The target is a DUF4145 domain-containing protein from Morganellaceae.

Target sequence: MNTYTAPALNTDAFTCPHCNAFAHMNFSTLIDGNRYTGRKYFDDALISVCVRCKQIAMWSITNSRTDQEGNIYYQGSMVYPFAIRAPQPSDDMPDEIKKDYLEAASIYQKSPRGAVALLRLGLQKLCMHLGGEGKNINADLAKLAEDELVSKKLIRSADIIRIVGNNAVHPGTISDDDFDDVSFKLFALINMIVQQGITEPKEVDNMFGSLPEGPRQAAENRDKPKN

Starting minibinder sequence: SYRKIFKELLKILAGEEGVKEKVEKFFKENFPEDEILFALKVFKQDIDTIYRDGQISKEEYESYSKVLNFLIKKYEEEDN

Modelled complex:
């Protein structure tokens, strides 16, 4: 299969987010089944059912209109099976930074500027965790690269220098689309720094510590690679 | 916009012939040479995210990841 059709409202077929087949979708309105309040249609949600796998997607509806022929057109987004499109934070991300990361992930679709602010704060904390001074992110990244905790090629990118700089880009000249791009880059950058500065050193230490050292250790090592 | 570029990247990744070469050409056309590694890593994380969110199959994820990881390794070797 070399074609993907993204899930969308106002269409009757797309690639199912559960079974990944291109399939017809049966959209249904929701009603309040409560006997005392029943017969009320909810106008802020729809369900789509994949005819192949029978699993549902849930959609949040923000607007609708009806044309002269009676066809209804919806605006909204799929909220199940997923609601957040930010990258998963690394398992090795320190808790203090992970809190800022996850808060940014929860708000970035509605407040990209707020998400960027939280991510810059998290990045500053991460640099300090790895030995940075905490005053200038670009200076801290340069120090971390000198300490071989991050790649020099990564931090010398003009794009990275721009997005981590102290707000040289004036708010009045940046669209929400630009802040959305910046937030994705910052999510990725934080994970890359955790990978290079925490995960990789931790993996090297684990490899070193996994050398045989006795009968007890041999049982714990049976699934480890021999290379 | 990264969203538009990612959408086009997905079309190339879904192709059947010369995918690695086409993807590398695509990055060279859209990014300065000194930004290709960062962009590759950003889009690899986007691939991971849409797989987690059920937007692509396991088979698609493995195929796309193989191409992107190959290029990431290629561009990381120039750091040394």

All structures and binding effects described here were predicted by computation, and none was measured in a laboratory.

## Mutant 1: Ser1Tyr and Asp79Gln

Ser1Tyr replaced the binder's first residue, which grazed target Asp181, and Asp79Gln neutralized a helix 4 residue lying against target Lys153. The mutant scored far below the starting design, which remained the working design. No reliable complex was predicted. Added bulk at the terminus or lost attraction to the lysine could have been responsible.

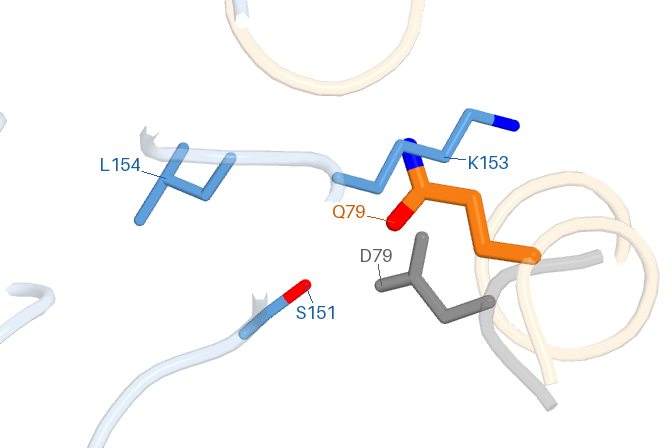
Asp79Gln on the earlier pose near target Ser151, Lys153 and Leu154, with the old side chain gray, the new one orange and target residues blue. In every panel, a dashed line is a polar contact in that particular model; the description keeps to bonds found in a majority of the models.

## Mutant 2: Ser1Leu

Ser1Leu changed only the terminal serine beside target Asp181. It underperformed the working design in silico by a wide margin and was dropped. Its placement on the target was again uncertain. Together with the tyrosine mutant, this suggested that a large, hydrophobic side chain suits this acidic neighborhood poorly.

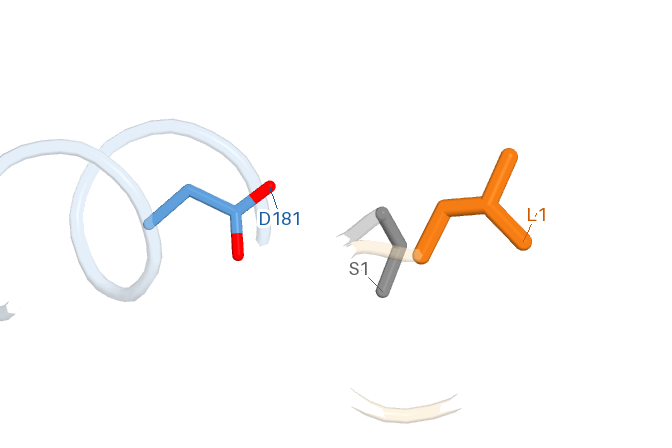
Ser1Leu on the earlier pose beside target Asp181.

## Mutant 3: Glu16Gln

Glu16Gln removed a charge from a binder loop that had no consistent contact with the target. The mutant scored level with the working design and was not kept. Gln16 also stayed clear of the interface, which probably explains the tie. Elsewhere, binder Asp79 gained a salt bridge to target Lys153, and binder Glu35 stopped resting against target Asp159.

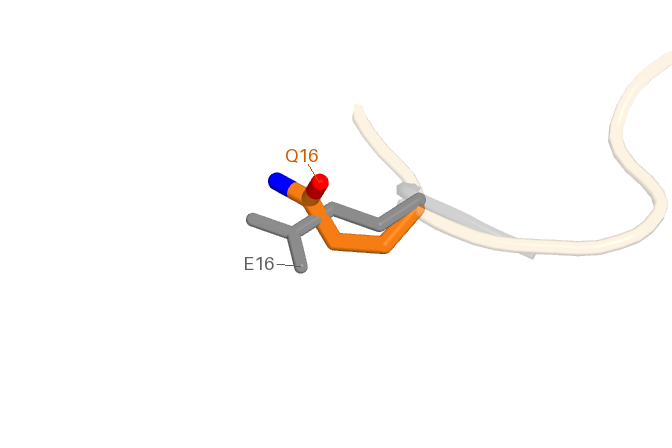
Glu16Gln, with the old binder overlaid on the new pose and no target residue close enough to draw.

## Mutant 4: Asp34Ser

Asp34Ser shortened a binder loop residue that brushed target Lys153, Arg156, Ser157 and Ala158. By the score it was about equal to the working design, which stayed unchanged. Ser34 lost those glancing contacts, while binder Phe38 reached target Asp159 and binder Thr49 reached target Pro87. The aspartate apparently contributed little, despite the basic residues nearby.

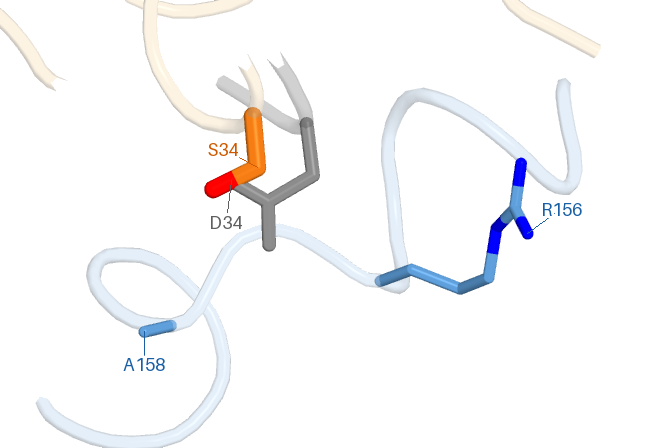
Asp34Ser near target Arg156 and Ala158.

## Mutant 5: Phe26Leu

Phe26Leu put a smaller hydrophobic side chain into binder helix 2, at a position without lasting target contacts. This mutant outperformed the working design in silico and replaced it. Leu26 did not engage the target either, so contacts do not explain the gain. Leucine may have fitted better among the binder's own helices.

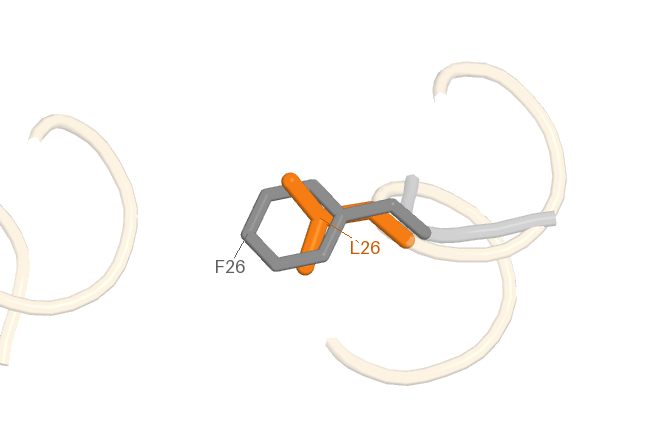
Phe26Leu, with the old binder overlaid on the new pose and no target residue within drawing range.

## Mutant 6: Arg52Leu and Glu78Asp

Arg52Leu replaced a helix 3 arginine that lay against target Tyr4 and Gln88 and hydrogen-bonded to the Ala86 backbone, close to the like-charged Arg85. Glu78Asp shortened a helix 4 residue that skimmed target Lys153. The pair was inferior to the working design by the score and was discarded.

Leu52 only grazed target Ala6 and Gln88, while the Asp78 backbone hydrogen-bonded to Lys153. Binder Phe6, Gln45 and Asp53 gained contacts with target Phe82, Asn191 and Arg85, respectively. Losing arginine's reach and hydrogen bond may have outweighed these additions, although neither substitution was tested alone.

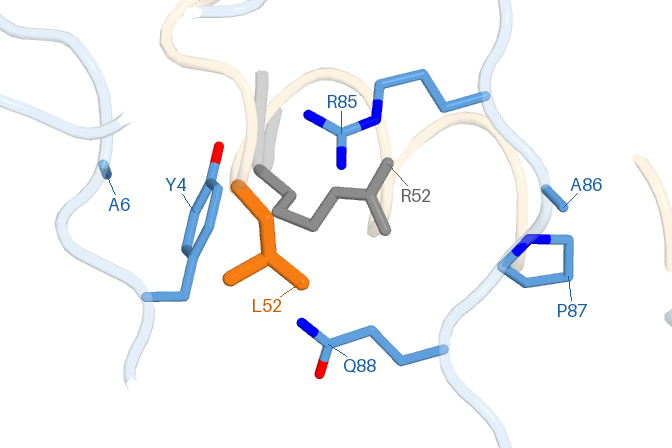
Arg52Leu among target Tyr4, Ala6 and Arg85 to Gln88.

## Mutant 7: Arg3Glu and Leu37Ile

Arg3Glu reversed the charge of a helix 1 residue that formed a salt bridge with target Asp180. Leu37Ile altered a helix 3 residue resting on target Lys153. The mutant scored far below the working design and was set aside, with no dependable binding geometry. Glutamate could have repelled Asp180, and isoleucine, which branches close to the backbone, could have disturbed the helix.

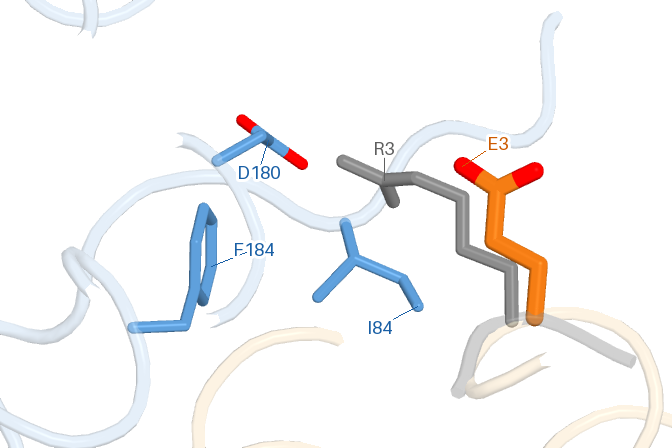
Arg3Glu on the earlier pose near target Ile84, Asp180 and Phe184.

## Mutant 8: Leu10Met and Ser57Tyr

Leu10Met changed a helix 1 residue that contacted target Phe82, and Ser57Tyr enlarged a loop residue at the fringe of target Ser77. The combination underperformed in silico, so the working design stood.

Met10 lost hold of Phe82. Tyr57 hydrogen-bonded to target Ser60 and lay across it and Thr62, Gly76 and Ser77, while binder Phe38 gained target Leu189. The new polar patch may not have compensated for the lost hydrophobic contact, but the two effects could not be separated.

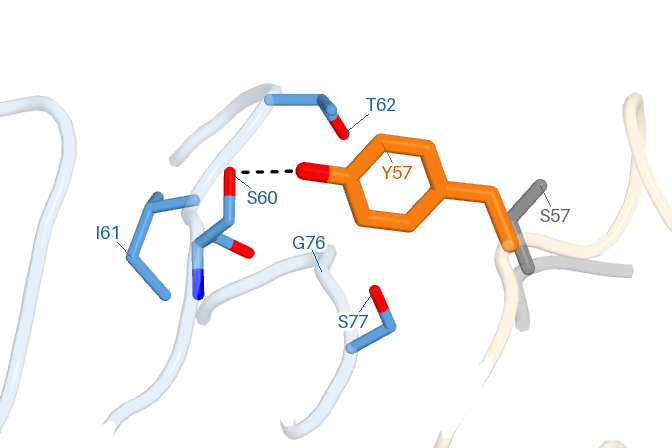
Ser57Tyr beside target Ser60, Ile61, Thr62, Gly76 and Ser77.

## Mutant 9: Glu78Lys

Glu78Lys reversed the charge of the helix 4 residue in marginal contact with target Lys153. By the score it was greatly inferior to the working design, and it was not retained. The prediction gave no trustworthy complex. Repulsion between the lysines is a plausible cause, consistent with the earlier aspartate mutant still docking with a negative charge here.

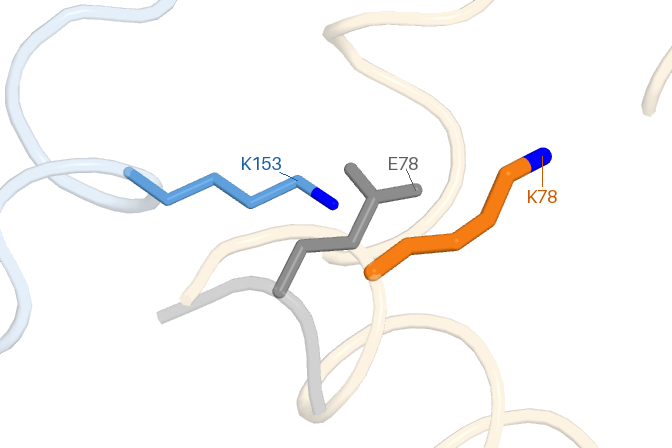
Glu78Lys on the earlier pose near target Lys153.

## Mutant 10: Arg52Met and Ser57Asp

Arg52Met removed the binder arginine that met target Tyr4, Gln88 and the Ala86 backbone. Ser57Asp added a charge where the binder lightly touched target Ser77. This mutant fell far below the working design in score and was dropped. Its binding mode was unresolved. Like leucine, methionine cannot supply arginine's hydrogen bond, though Asp57 may have shared the blame.

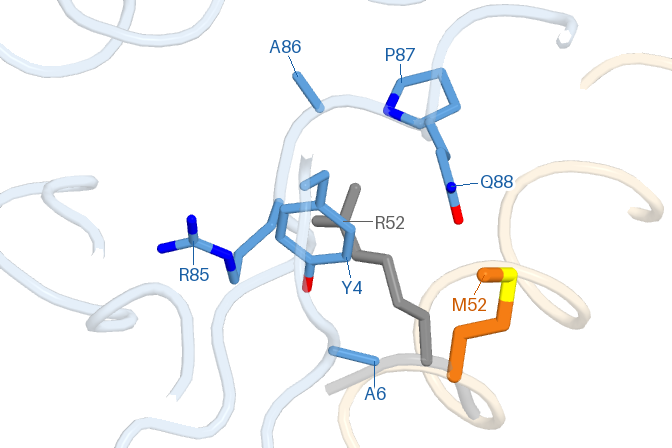
Arg52Met among target Tyr4, Ala6 and Arg85 to Gln88.

## Mutant 11: Gln45Gly and Tyr75Phe

Gln45Gly removed a helix 3 side chain seated against target Pro87 and Ala188. Tyr75Phe took the hydroxyl from a helix 4 residue whose backbone hydrogen-bonded to target Lys153. The pair heavily underperformed the working design in silico and went no further. No convincing complex emerged. Glycine is the likelier cause, since it leaves a gap and destabilizes helices, whereas phenylalanine could keep a backbone bond. Neither was tried separately.

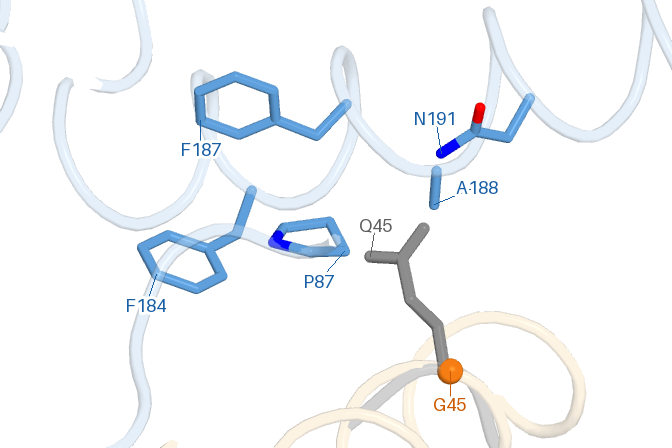
Gln45Gly on the earlier pose near target Pro87, Phe184, Phe187, Ala188 and Asn191.

## Mutant 12: Phe6Met

Phe6Met replaced an aromatic ring in binder helix 1 that sat against target Ile84. It scored far below the working design and was discarded. The binder could not be placed with confidence. Because methionine is also hydrophobic, the ring's size and rigid shape probably mattered, either at the interface or within the binder's fold.

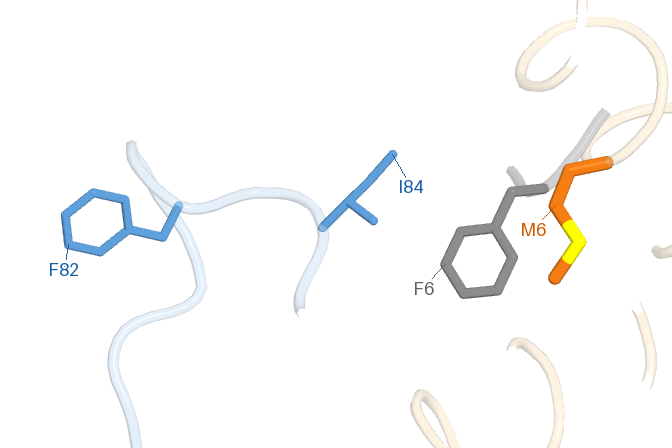
Phe6Met near target Phe82 and Ile84.

## Mutant 13: Lys41Met

Lys41Met removed the charge from a helix 3 residue lying along target Met192. The mutant was superior by the score and became the working design, carrying Phe26Leu with it. Met41 kept the same partner. It likely preserved the lysine's nonpolar contact without bringing a charged group to a hydrophobic surface.

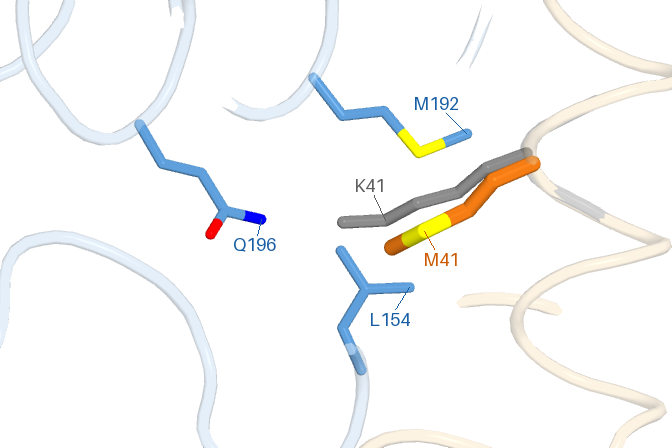
Lys41Met near target Leu154, Met192 and Gln196.

## Mutant 14: Tyr2Asp and Asp46Ala

Tyr2Asp replaced a helix 1 residue that rested on target Asp181 and Lys185 and hydrogen-bonded to Asp181 through its backbone. Asp46Ala trimmed a helix 3 residue next to target Ile84. Together they scored above the working design, and both were carried forward.

Asp2 formed a salt bridge with target Lys185 and contacted Phe179 and Asp180, while Ala46 nestled against target Phe179 and Phe184. Binder Phe6 gained target Phe82, and binder Glu35 gained target Ser157 and Ala158. Binder Val42 and Gln45 lost target Ala188 and Pro87, respectively. The new charge pair and the removal of a carboxylate from hydrophobic surroundings could each have helped.

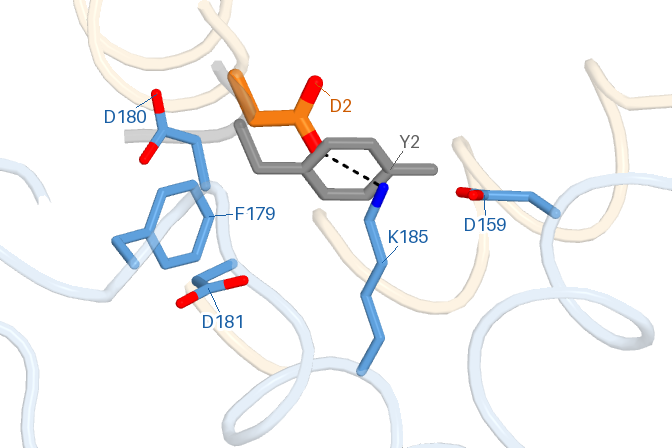
Tyr2Asp near target Asp159, Phe179, Asp180, Asp181 and Lys185.

## Mutant 15: Val42Gln

Val42Gln put a longer, polar side chain into helix 3, where valine touched target Phe184 and Lys185. It neither outperformed nor underperformed the working design appreciably in silico, and was not adopted.

Gln42 kept Lys185 and exchanged Phe184 for Ala188. Binder Asp2 picked up Phe184, and binder Arg3 hydrogen-bonded to target Tyr108 and the Ile84 backbone. Binder Glu35 lost its contacts with target Ser157 and Ala158, and binder Phe38 lost target Asp159. These changes seem to have balanced out.

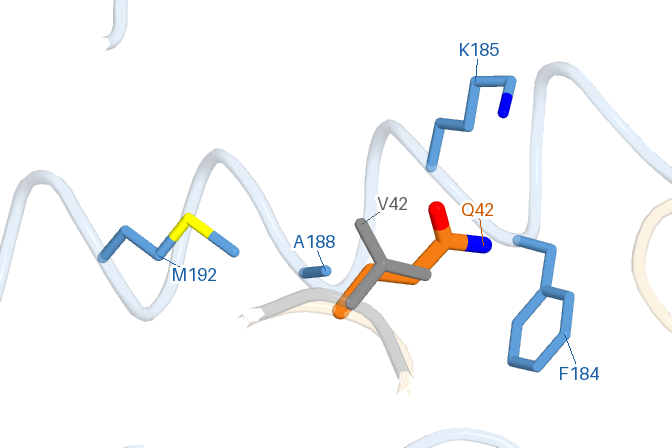
Val42Gln near target Phe184, Lys185, Ala188 and Met192.

## The final design and what the target favors

The best design was mutant 14, which combined Tyr2Asp, Phe26Leu, Lys41Met and Asp46Ala. It scored far above the starting design and had a confidently predicted interface.

Final sequence: SDRKIFKELLKILAGEEGVKEKVEKLFKENFPEDEILFALMVFKQAIDTIYRDGQISKEEYESYSKVLNFLIKKYEEEDN

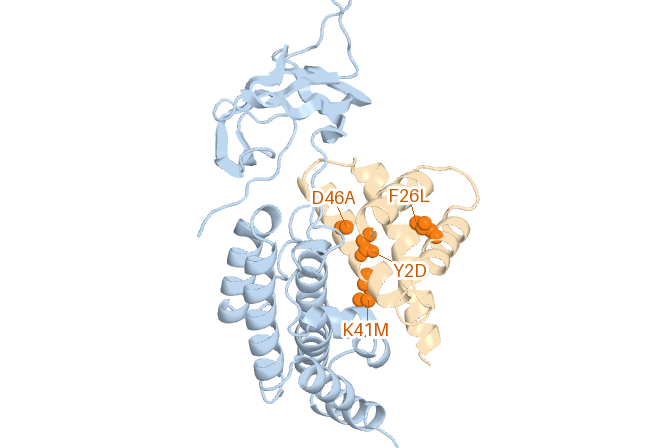
The final complex, with the target pale blue, the binder pale orange and side chains that differ from the start as orange spheres.

The predictions favored a largely hydrophobic face on binder helix 3. Phe38, never substituted, filled a patch including target Leu154, Ile160, Ile163, Leu189 and Met192. Uncharged Met41 suited target Met192, and Phe43 and small Ala46 met target Phe179. Position 42 accepted valine or glutamine. On helix 1, aromatic Phe6 covered target Phe82, Ile84 and Phe179, with Leu10 also against Phe82.

Polar contacts surrounded this core. Binder Asp2 and Asp79 paired with target Lys185 and Lys153, respectively. Binder Gln45 hydrogen-bonded to target Asn191 and the Ala188 backbone, and binder Arg52 to the target's Ala86 backbone.

The predictions disfavored a bulky hydrophobic residue at binder position 1, methionine at 6 and a positive charge at 78. With less certainty, because these came in pairs, they also argued against an acid at 3, glycine at 45 and a nonpolar replacement for Arg52.